Mutating a minibinder against YbgF

The target was the bacterial Tol-pal system protein YbgF.

Target sequence: MMQKASYAEATAAFSDFLQRNPNDSLADNARYWLGESYYARSDYPRAAETFLDAYEKNKTGPKAPDTLLKLGMALGKLDKKKEACASFRELSRSFPNATAQIKDKAAQESQRIGCS

Starting binder sequence: MSAAERAESRRKARRLLESMMREEWERFGLTEAERERYVDENLDEFFEILPGTDPEPFRDLIAAIAQ

Predicted complex (target, then binder):
Amino acid sequence: MMQKASYAEATAAFSDFLQRNPNDSLADNARYWLGESYYARSDYPRAAETFLDAYEKNKTGPKAPDTLLKLGMALGKLDKKKEACASFRELSRSFPNATAQIKDKAAQESQRIGCS
Amino acid sequence: MSAAERAESRRKARRLLESMMREEWERFGLTEAERERYVDENLDEFFEILPGTDPEPFRDLIAAIAQ
């Protein structure tokens, strides 16, 4: 099983999709999955950059709550506590209708890193 | 592409998605039912992006998943 090689190929596929189709209806989802592929590879700097860019490009899309959760998680991996906590707070503030599962994950990560 | 070929590619995409998310699912303690729901909600969009409009970048990815 070639998990790390597969993640790198997934990164290239999502990146190529975005280069060819920057305004496609799936572009927001592709940005999210690009960030996830960097995260799966433990490339937390690129994951955080990608998730932030995804959120900035569409703050109201269906992936926006998931994107803020993952941005906070990636920033936590980078020991950027204040920024991670800000991302979780933005999720709570801007997406009160996010699924309970997403909200619970954000609360767990906030508590683990000591947000307040 | 035949229906059978697309179904095979979709099964491969499912395995990749599961592999990418497994560590997070374990971290947050998702049950099997919750993992299945995640896949049901995300697989179609994930799969639609992976095939793309240019098959050459995706060929090695599909082969790697088929292991």
């Amino acid at each position: 099983m070639m998990q790390k090689a597969s993640y790198a190929e997934a990164t290239a596929a999502f990146s190529d999709f975005l280069q060819r189709n920057p305004n496609d209806s799936l572009a927001d989802n592709a940005r999210y999955w690009l960030g996830e592929s960097y995260y799966a590879r433990s490339d937390y700097p690129r994951a955080a950059e990608t998730f932030l860019d995804a959120y900035e490009k569409n703050k109201t899309g269906p992936k926006a709550p998931d994107t803020l959760l993952k941005l906070g998680m990636a920033l936590g991996k980078l020991d950027k506590k204040k920024e991670a906590c800000a991302s979780f707070r933005e999720l709570s503030r801007s997406f009160p209708n996010a699924t309970a599962q997403i909200k619970d994950k954000a609360a767990q990560e906030s508590q683990r890193i000591g947000c307040s | 592409m035949s229906a059978a070929e697309r179904a095979e590619s979709r099964r491969k995409a499912r395995r990749l998605l599961e592999s990418m998310m497994r560590e997070e699912w374990e971290r947050f303690g998702l049950t099997e039912a919750e993992r299945e729901r995640y896949v049901d909600e995300n697989l179609d969009e994930f799969f639609e992006i992976l095939p793309g409009t240019d098959p050459e970048p995706f060929r090695d990815l599909i082969a790697a998943i088929a292991q």

All structures and binding effects described here were computed, not measured.

The first design carried the binder mutations p.Glu24Pro/p.Tyr38His, and its modelled interaction was weaker than that of the starting reference. Glu24 had formed salt bridges with target Lys70 and Lys105, while Tyr38 had rested against target Trp33. The mutant could not be placed reliably. Proline removes the charge and tends to disrupt helices, though histidine may also have contributed.

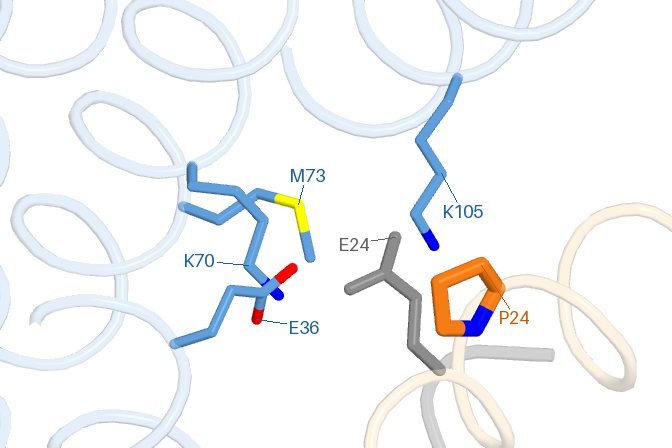
Close-up of p.Glu24Pro near target Glu36, Lys70, Met73 and Lys105, with the old side chain gray, the new one orange and target residues blue. Each close-up shows one of several predicted models, with close polar atoms joined by dashes; some don't hold up in repeat predictions, and the text doesn't count them.

With p.Phe28Ser/p.Asp54Asn, the modelled interaction weakened and the binder's position became uncertain. Phe28 had lain against target Met73, Lys105 and Glu109, whereas Asp54 had only grazed target Arg20. A small, polar serine probably could not replace the ring's broad nonpolar surface.

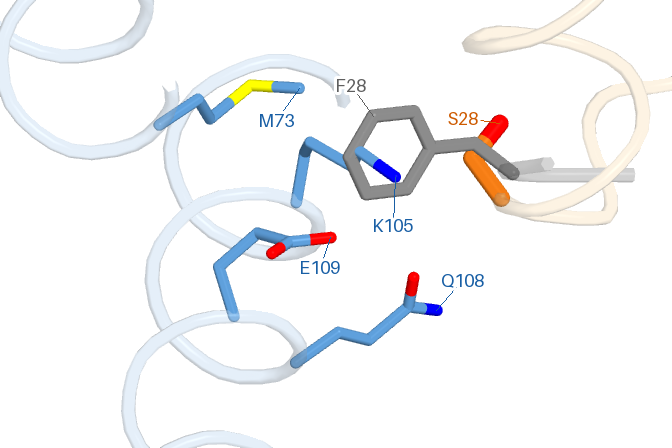
Position 28 in p.Phe28Ser, with target Met73, Lys105, Gln108 and Glu109.

On its own, p.Asn42Thr weakened the modelled interaction. Asn42, in the second helix, had touched target Trp33 and hydrogen-bonded to target Lys63. No dependable arrangement emerged with threonine, whose shorter, branched side chain may not reach the lysine.

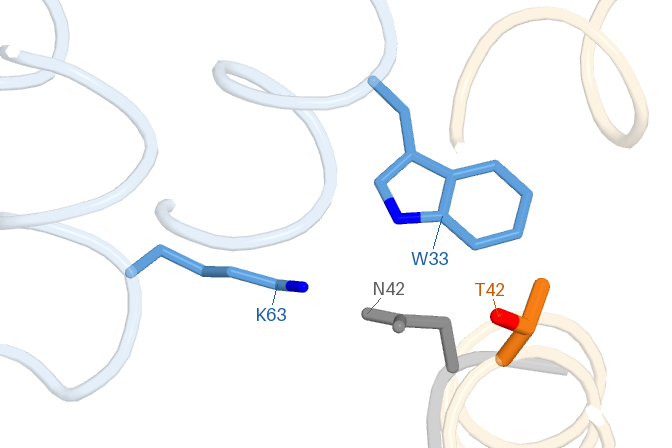
The p.Asn42Thr mutation beside target Trp33 and Lys63.

The design p.Glu45Asp/p.Leu61Tyr gave a stronger modelled interaction and became the reference. Asp45 kept the glutamate's hydrogen bond to target Asn29 and added contact with target Leu26. Leu61 had met target Ser6 and Glu9, but Tyr61 only brushed Glu9 and Ala10. Elsewhere, binder Met21 gained contact with target Trp33. The closer fit at positions 45 and 21 may have helped, but neither mutation was tested alone.

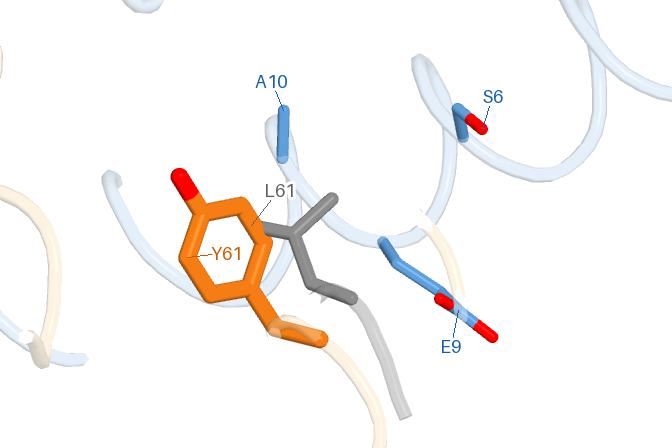
Close-up of p.Leu61Tyr with target Ser6, Glu9 and Ala10.

The modelled interaction became much weaker with p.Ser19Arg/p.Glu24Arg, and no trustworthy complex was obtained. Ser19 had hydrogen-bonded to target Gln3 and Tyr7, where arginine may be too bulky. Reversing the charge at position 24 would also set a positive group against target Lys70 and Lys105.

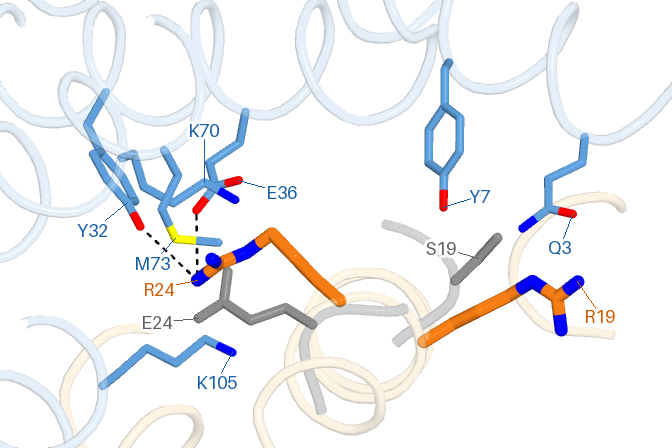
The p.Ser19Arg/p.Glu24Arg pair among target residues including Gln3, Tyr7, Lys70 and Lys105.

Next, p.Thr53Val greatly weakened the modelled interaction. Thr53 sat in a loop without lasting contact with the target, and the mutant's placement was unreliable, so contacts do not explain the result. Valine has a similar shape but lacks the hydroxyl, which might have supported the loop.

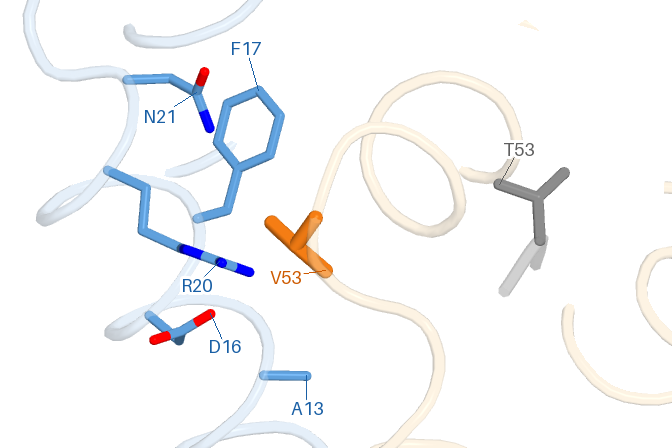
The p.Thr53Val variant laid onto the earlier pose, near target Ala13, Asp16, Phe17, Arg20 and Asn21.

Combining p.Met20Glu/p.Arg27Lys/p.Glu48Tyr/p.Gln67Asn made the modelled interaction far weaker and left the binding mode unresolved. Met20 had nestled among target Tyr7, Glu36, Ser37 and Ala40, so glutamate would bring a negative charge beside Glu36. Arg27 had paired with target Glu109, Glu48 had skimmed target Leu26, and Gln67 had made no persistent contact. Position 20 was a plausible but unproven cause.

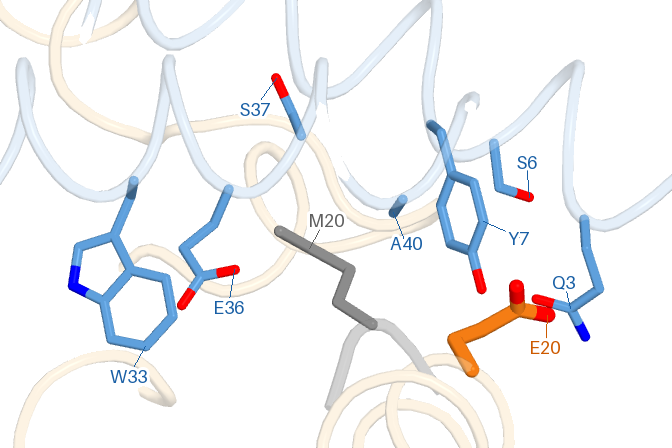
The p.Met20Glu mutation superimposed on the earlier pose, with target residues including Tyr7, Glu36, Ser37 and Ala40.

For p.Phe28Leu/p.Asn42Thr/p.Phe58Met/p.Ala64Gly, the modelled interaction was much weaker, with no credible placement. The design removed the rings that had met target Met73 (Phe28) and target Ala13 (Phe58), and included the threonine that had already been unfavorable alone. Ala64 had no regular target partner, but glycine could have loosened the third helix.

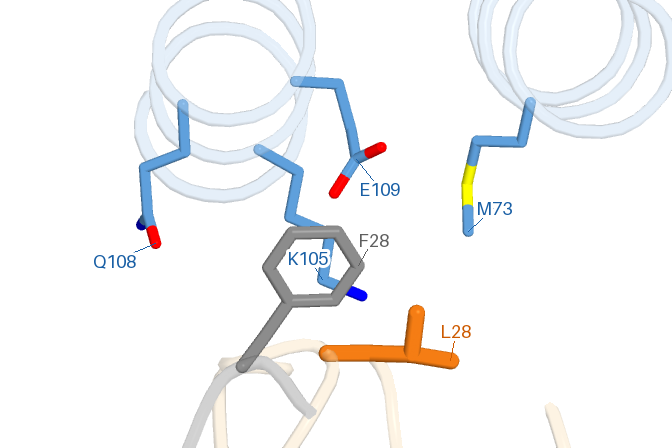
The p.Phe28Leu mutation overlaid on the earlier pose, with target Met73, Lys105, Gln108 and Glu109.

A weaker modelled interaction followed p.Tyr61Val. The tyrosine's light contacts with target Glu9 and Ala10 gave way to valine resting on target Ala13, while binder Phe58 lost its contact with that alanine. This suggests that the third helix shifted, trading one contact for another.

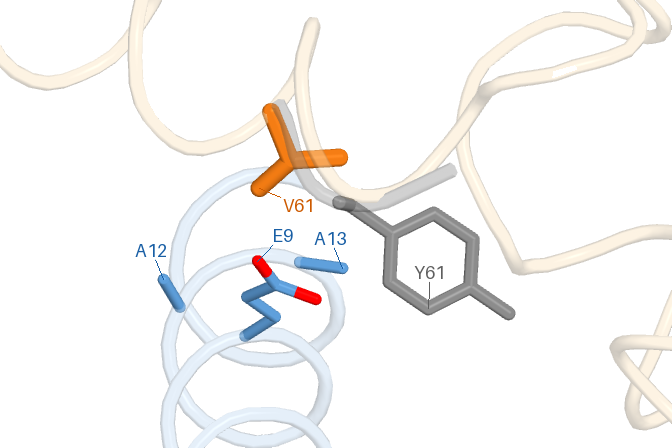
The p.Tyr61Val mutation near target Glu9, Ala12 and Ala13, with the old binder laid onto the new pose.

The design p.Met20Ala/p.Glu23Asp/p.Glu24Arg/p.Asp60Glu had a far weaker modelled interaction and an uncertain orientation. Alanine would leave much of Met20's space by target Tyr7 empty, and Arg24 would face the target lysines that had paired with glutamate. These seemed likelier causes than the conservative changes at Glu23, which had grazed target Lys77, and Asp60, which had no stable partner.

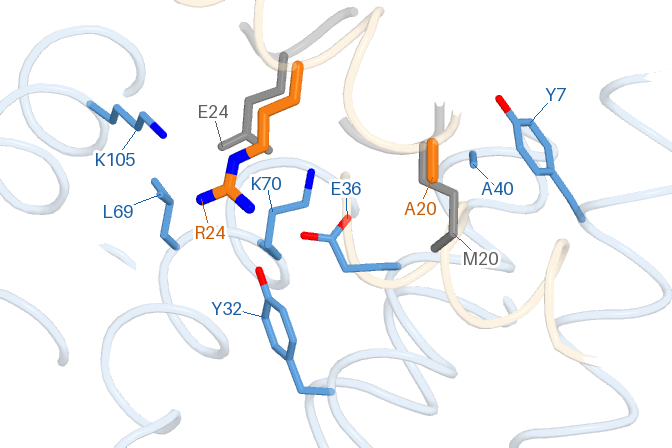
The p.Met20Ala/p.Glu24Arg pair laid onto the earlier pose, with target residues including Tyr7, Glu36, Lys70 and Lys105.

With p.Leu16Val/p.Asp60Asn, the modelled interaction weakened sharply, and the binder could not be positioned with confidence. Leu16 had leaned on target Tyr7, while Asp60 had not consistently touched the target. Valine is shorter and less suited to helices than leucine, and either property could have mattered.

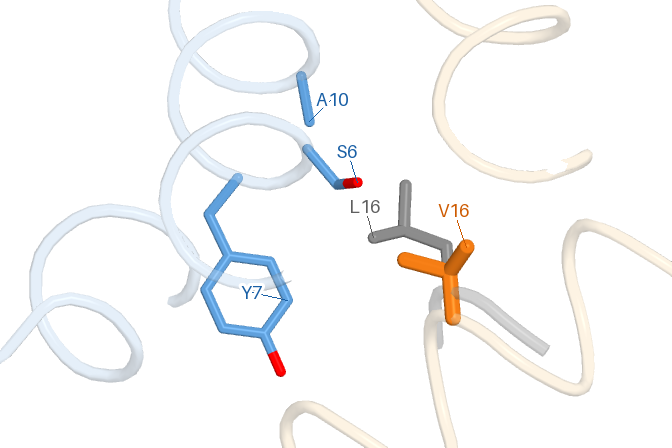
Close-up of p.Leu16Val with target Ser6, Tyr7 and Ala10.

Introducing p.Phe28Trp/p.Glu34Lys/p.Asp60Asn/p.Ala64Gly left the modelled interaction much weaker and the complex poorly defined. Tryptophan may have been too large for Phe28's place among target Met73, Lys105, Gln108 and Glu109. Glu34 had only brushed target Gln101, and positions 60 and 64 lacked regular contacts, though these changes could have affected the binder's own helices.

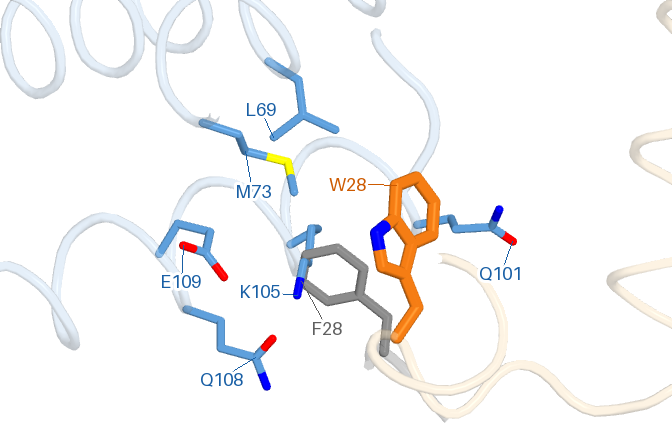
The p.Phe28Trp mutation among target residues including Met73, Lys105, Gln108 and Glu109.

The modelled interaction was far weaker for p.Met21Phe/p.Leu30Phe/p.Ile49Thr/p.Phe58Met, which found no convincing pose. Ile49 had filled a largely nonpolar patch formed by target Phe14, Phe17, Leu26, Asn29 and Ala30, probably a poor setting for threonine's hydroxyl. The other mutations altered Met21 by target Trp33 and Glu36, Leu30 near target Gln101 and Lys105, and Phe58 on target Ala13, so the causes could not be separated.

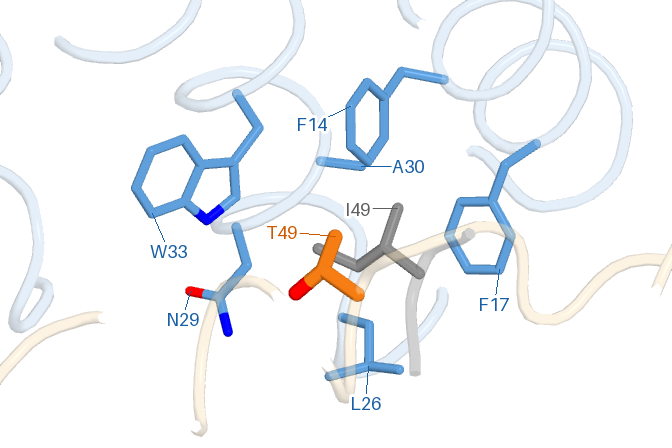
The p.Ile49Thr mutation with target Phe14, Phe17, Leu26, Asn29, Ala30 and Trp33.

The pair p.Phe46Val/p.Gln67Arg weakened the modelled interaction and made the placement doubtful. Phe46 had sat against the rings of target Phe14 and Trp33, which valine would struggle to span. The terminal Gln67 had no lasting contact and seemed the less likely cause.

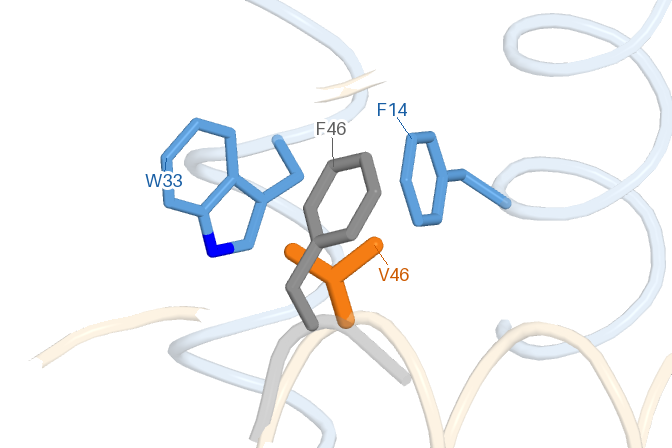
The p.Phe46Val mutation beside target Phe14 and Trp33.

By itself, p.Glu24Gly made the modelled interaction much weaker, leaving no reliable pose. Glycine cannot form the salt bridges to target Lys70 and Lys105, and it also destabilizes helices. Together with the proline and arginine designs, this suggested that glutamate suited the site despite the like charge of nearby target Glu36.

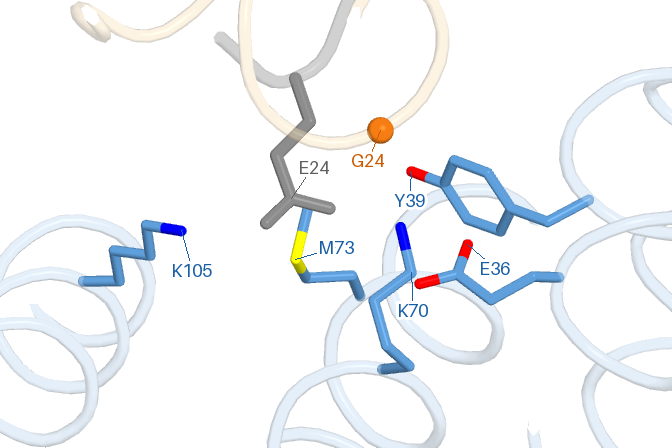
The p.Glu24Gly variant superimposed on the earlier pose, with target residues including Glu36, Lys70 and Lys105.

With p.Leu30Tyr/p.Pro57Ile/p.Asp60Arg/p.Tyr61Val, the modelled interaction became much stronger, and this design took over as the reference. Where Leu30 had made glancing contacts, Tyr30 lay against target Gln101 and hydrogen-bonded to target Lys105. Pro57 had skimmed target Arg20, whereas Ile57 covered target Ala12, Ala13 and Asp16. Arg60 formed a new salt bridge with target Glu9, which Val61 also touched.

Elsewhere in the binder, the Gly52 backbone hydrogen-bonded to target Asn21, Asp45 settled against target Asn29, and Thr53 gained the contact with target Ala13 that Phe58 lost. Better shape and charge matching probably helped, but no single mutation could be credited. Val61 had been unfavorable alone, so it either depended on its new neighbors or was outweighed by the other changes.

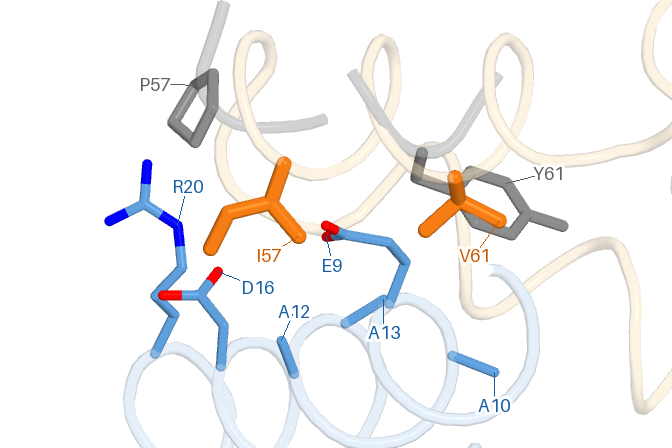
The p.Pro57Ile/p.Tyr61Val pair with target Glu9, Ala10, Ala12, Ala13, Asp16 and Arg20.

The design p.Leu16Met/p.Pro55Gln showed a much weaker modelled interaction. Leu16 had touched target Ser6 and Tyr7, but methionine met target Ala10 instead. Position 55 made no sustained contact before or after. As with valine, leucine's particular fit may have been lost, although removing the proline could also have altered the start of the third helix.

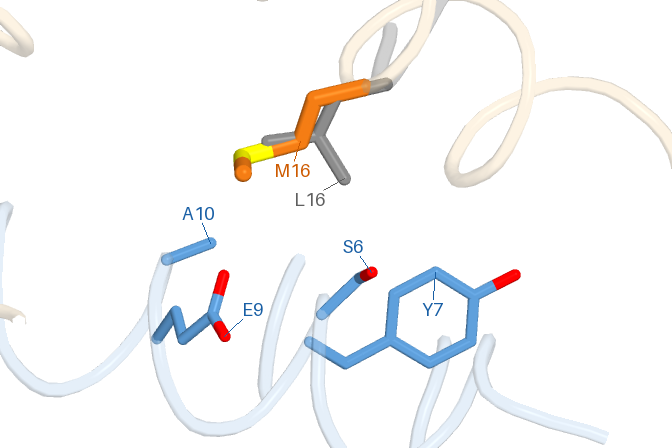
Close-up of p.Leu16Met with target Ser6, Tyr7, Glu9 and Ala10.

The mutation p.Asp40Ser strengthened the modelled interaction and was carried into the reference. Neither residue at this second-helix position consistently touched the target. Binder Asp45 even lost its hydrogen bond and contact with target Asn29, and binder Thr53 lost contact with target Asp16. The contacts therefore did not explain the gain.

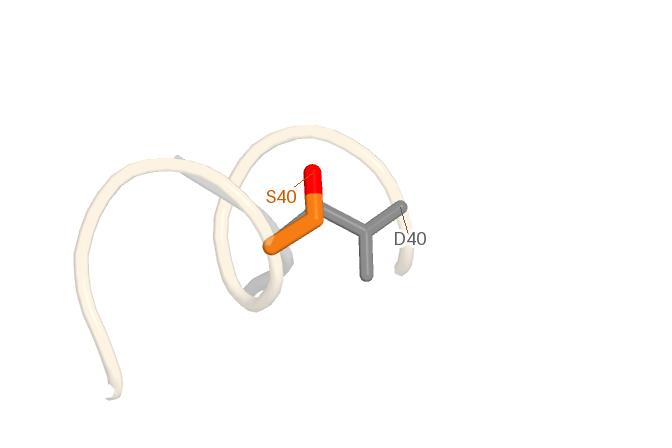
The p.Asp40Ser mutation, with no target residue close enough to be drawn.

After p.Arg15Lys, the modelled interaction was far weaker and the binder's location uncertain. Arg15, in the first helix, had only grazed target Met2, and lysine retains its charge. So slight a contact offered no clear explanation.

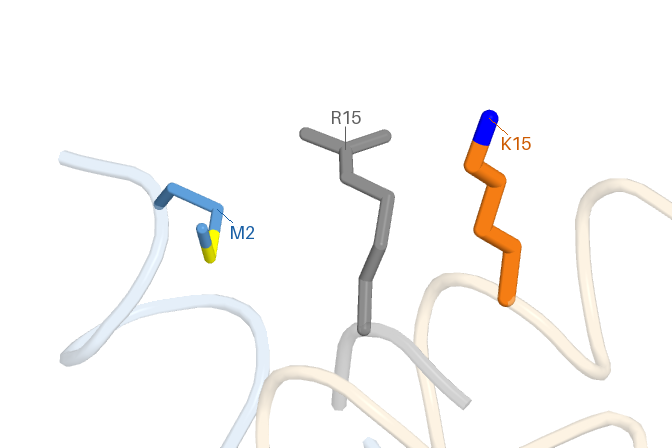
The p.Arg15Lys variant laid onto the earlier pose, near target Met2.

The best design overall carried p.Leu30Tyr/p.Asp40Ser/p.Glu45Asp/p.Pro57Ile/p.Asp60Arg/p.Leu61Val relative to the start. Its modelled interaction was much stronger than the starting binder's, and its interface was predicted with confidence.

Final binder sequence: MSAAERAESRRKARRLLESMMREEWERFGYTEAERERYVSENLDDFFEILPGTDPEIFRRVIAAIAQ

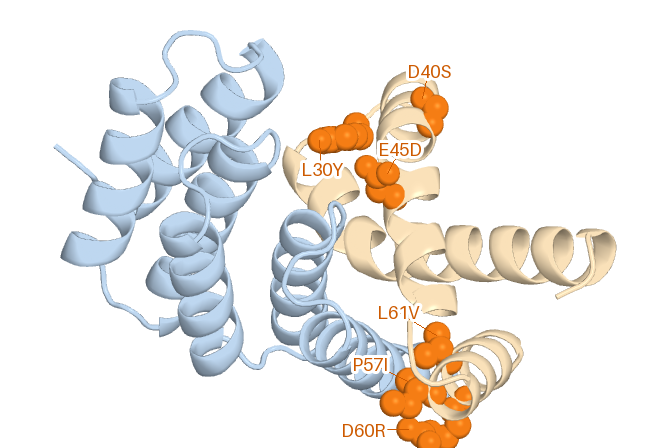
The whole final complex, with the target pale blue, the binder pale orange and side chains that differ from the start as orange spheres.

The predictions favored well-fitted nonpolar side chains over the target's aromatic surface: binder Leu16 and Met20 at Tyr7, binder Leu17, Met21 and Tyr38 at Trp33, binder Phe46 against Phe14 and Trp33, and binder Ile49 by Phe14, Phe17 and Leu26. Binder Phe28 suited target Met73, since designs with smaller or larger replacements fared worse, though always alongside other mutations.

Among polar contacts, single mutations supported binder Glu24 facing target Lys70 and Lys105, and binder Asn42 reaching target Lys63. The best design also kept Ser19 hydrogen-bonded to target Tyr7 and Arg27 paired with target Glu109. As a group, the predictions favored Tyr30 at target Gln101 and Lys105, Ile57 over target Ala13, and Arg60 with Val61 at target Glu9.

They disfavored removing or reversing the charge at binder position 24, putting polar groups at positions 20, 28 or 49, and shrinking the large nonpolar side chains of the first two helices. They also favored keeping binder Arg15 and Thr53, where even conservative mutations were predicted to be costly despite little prior contact with the target.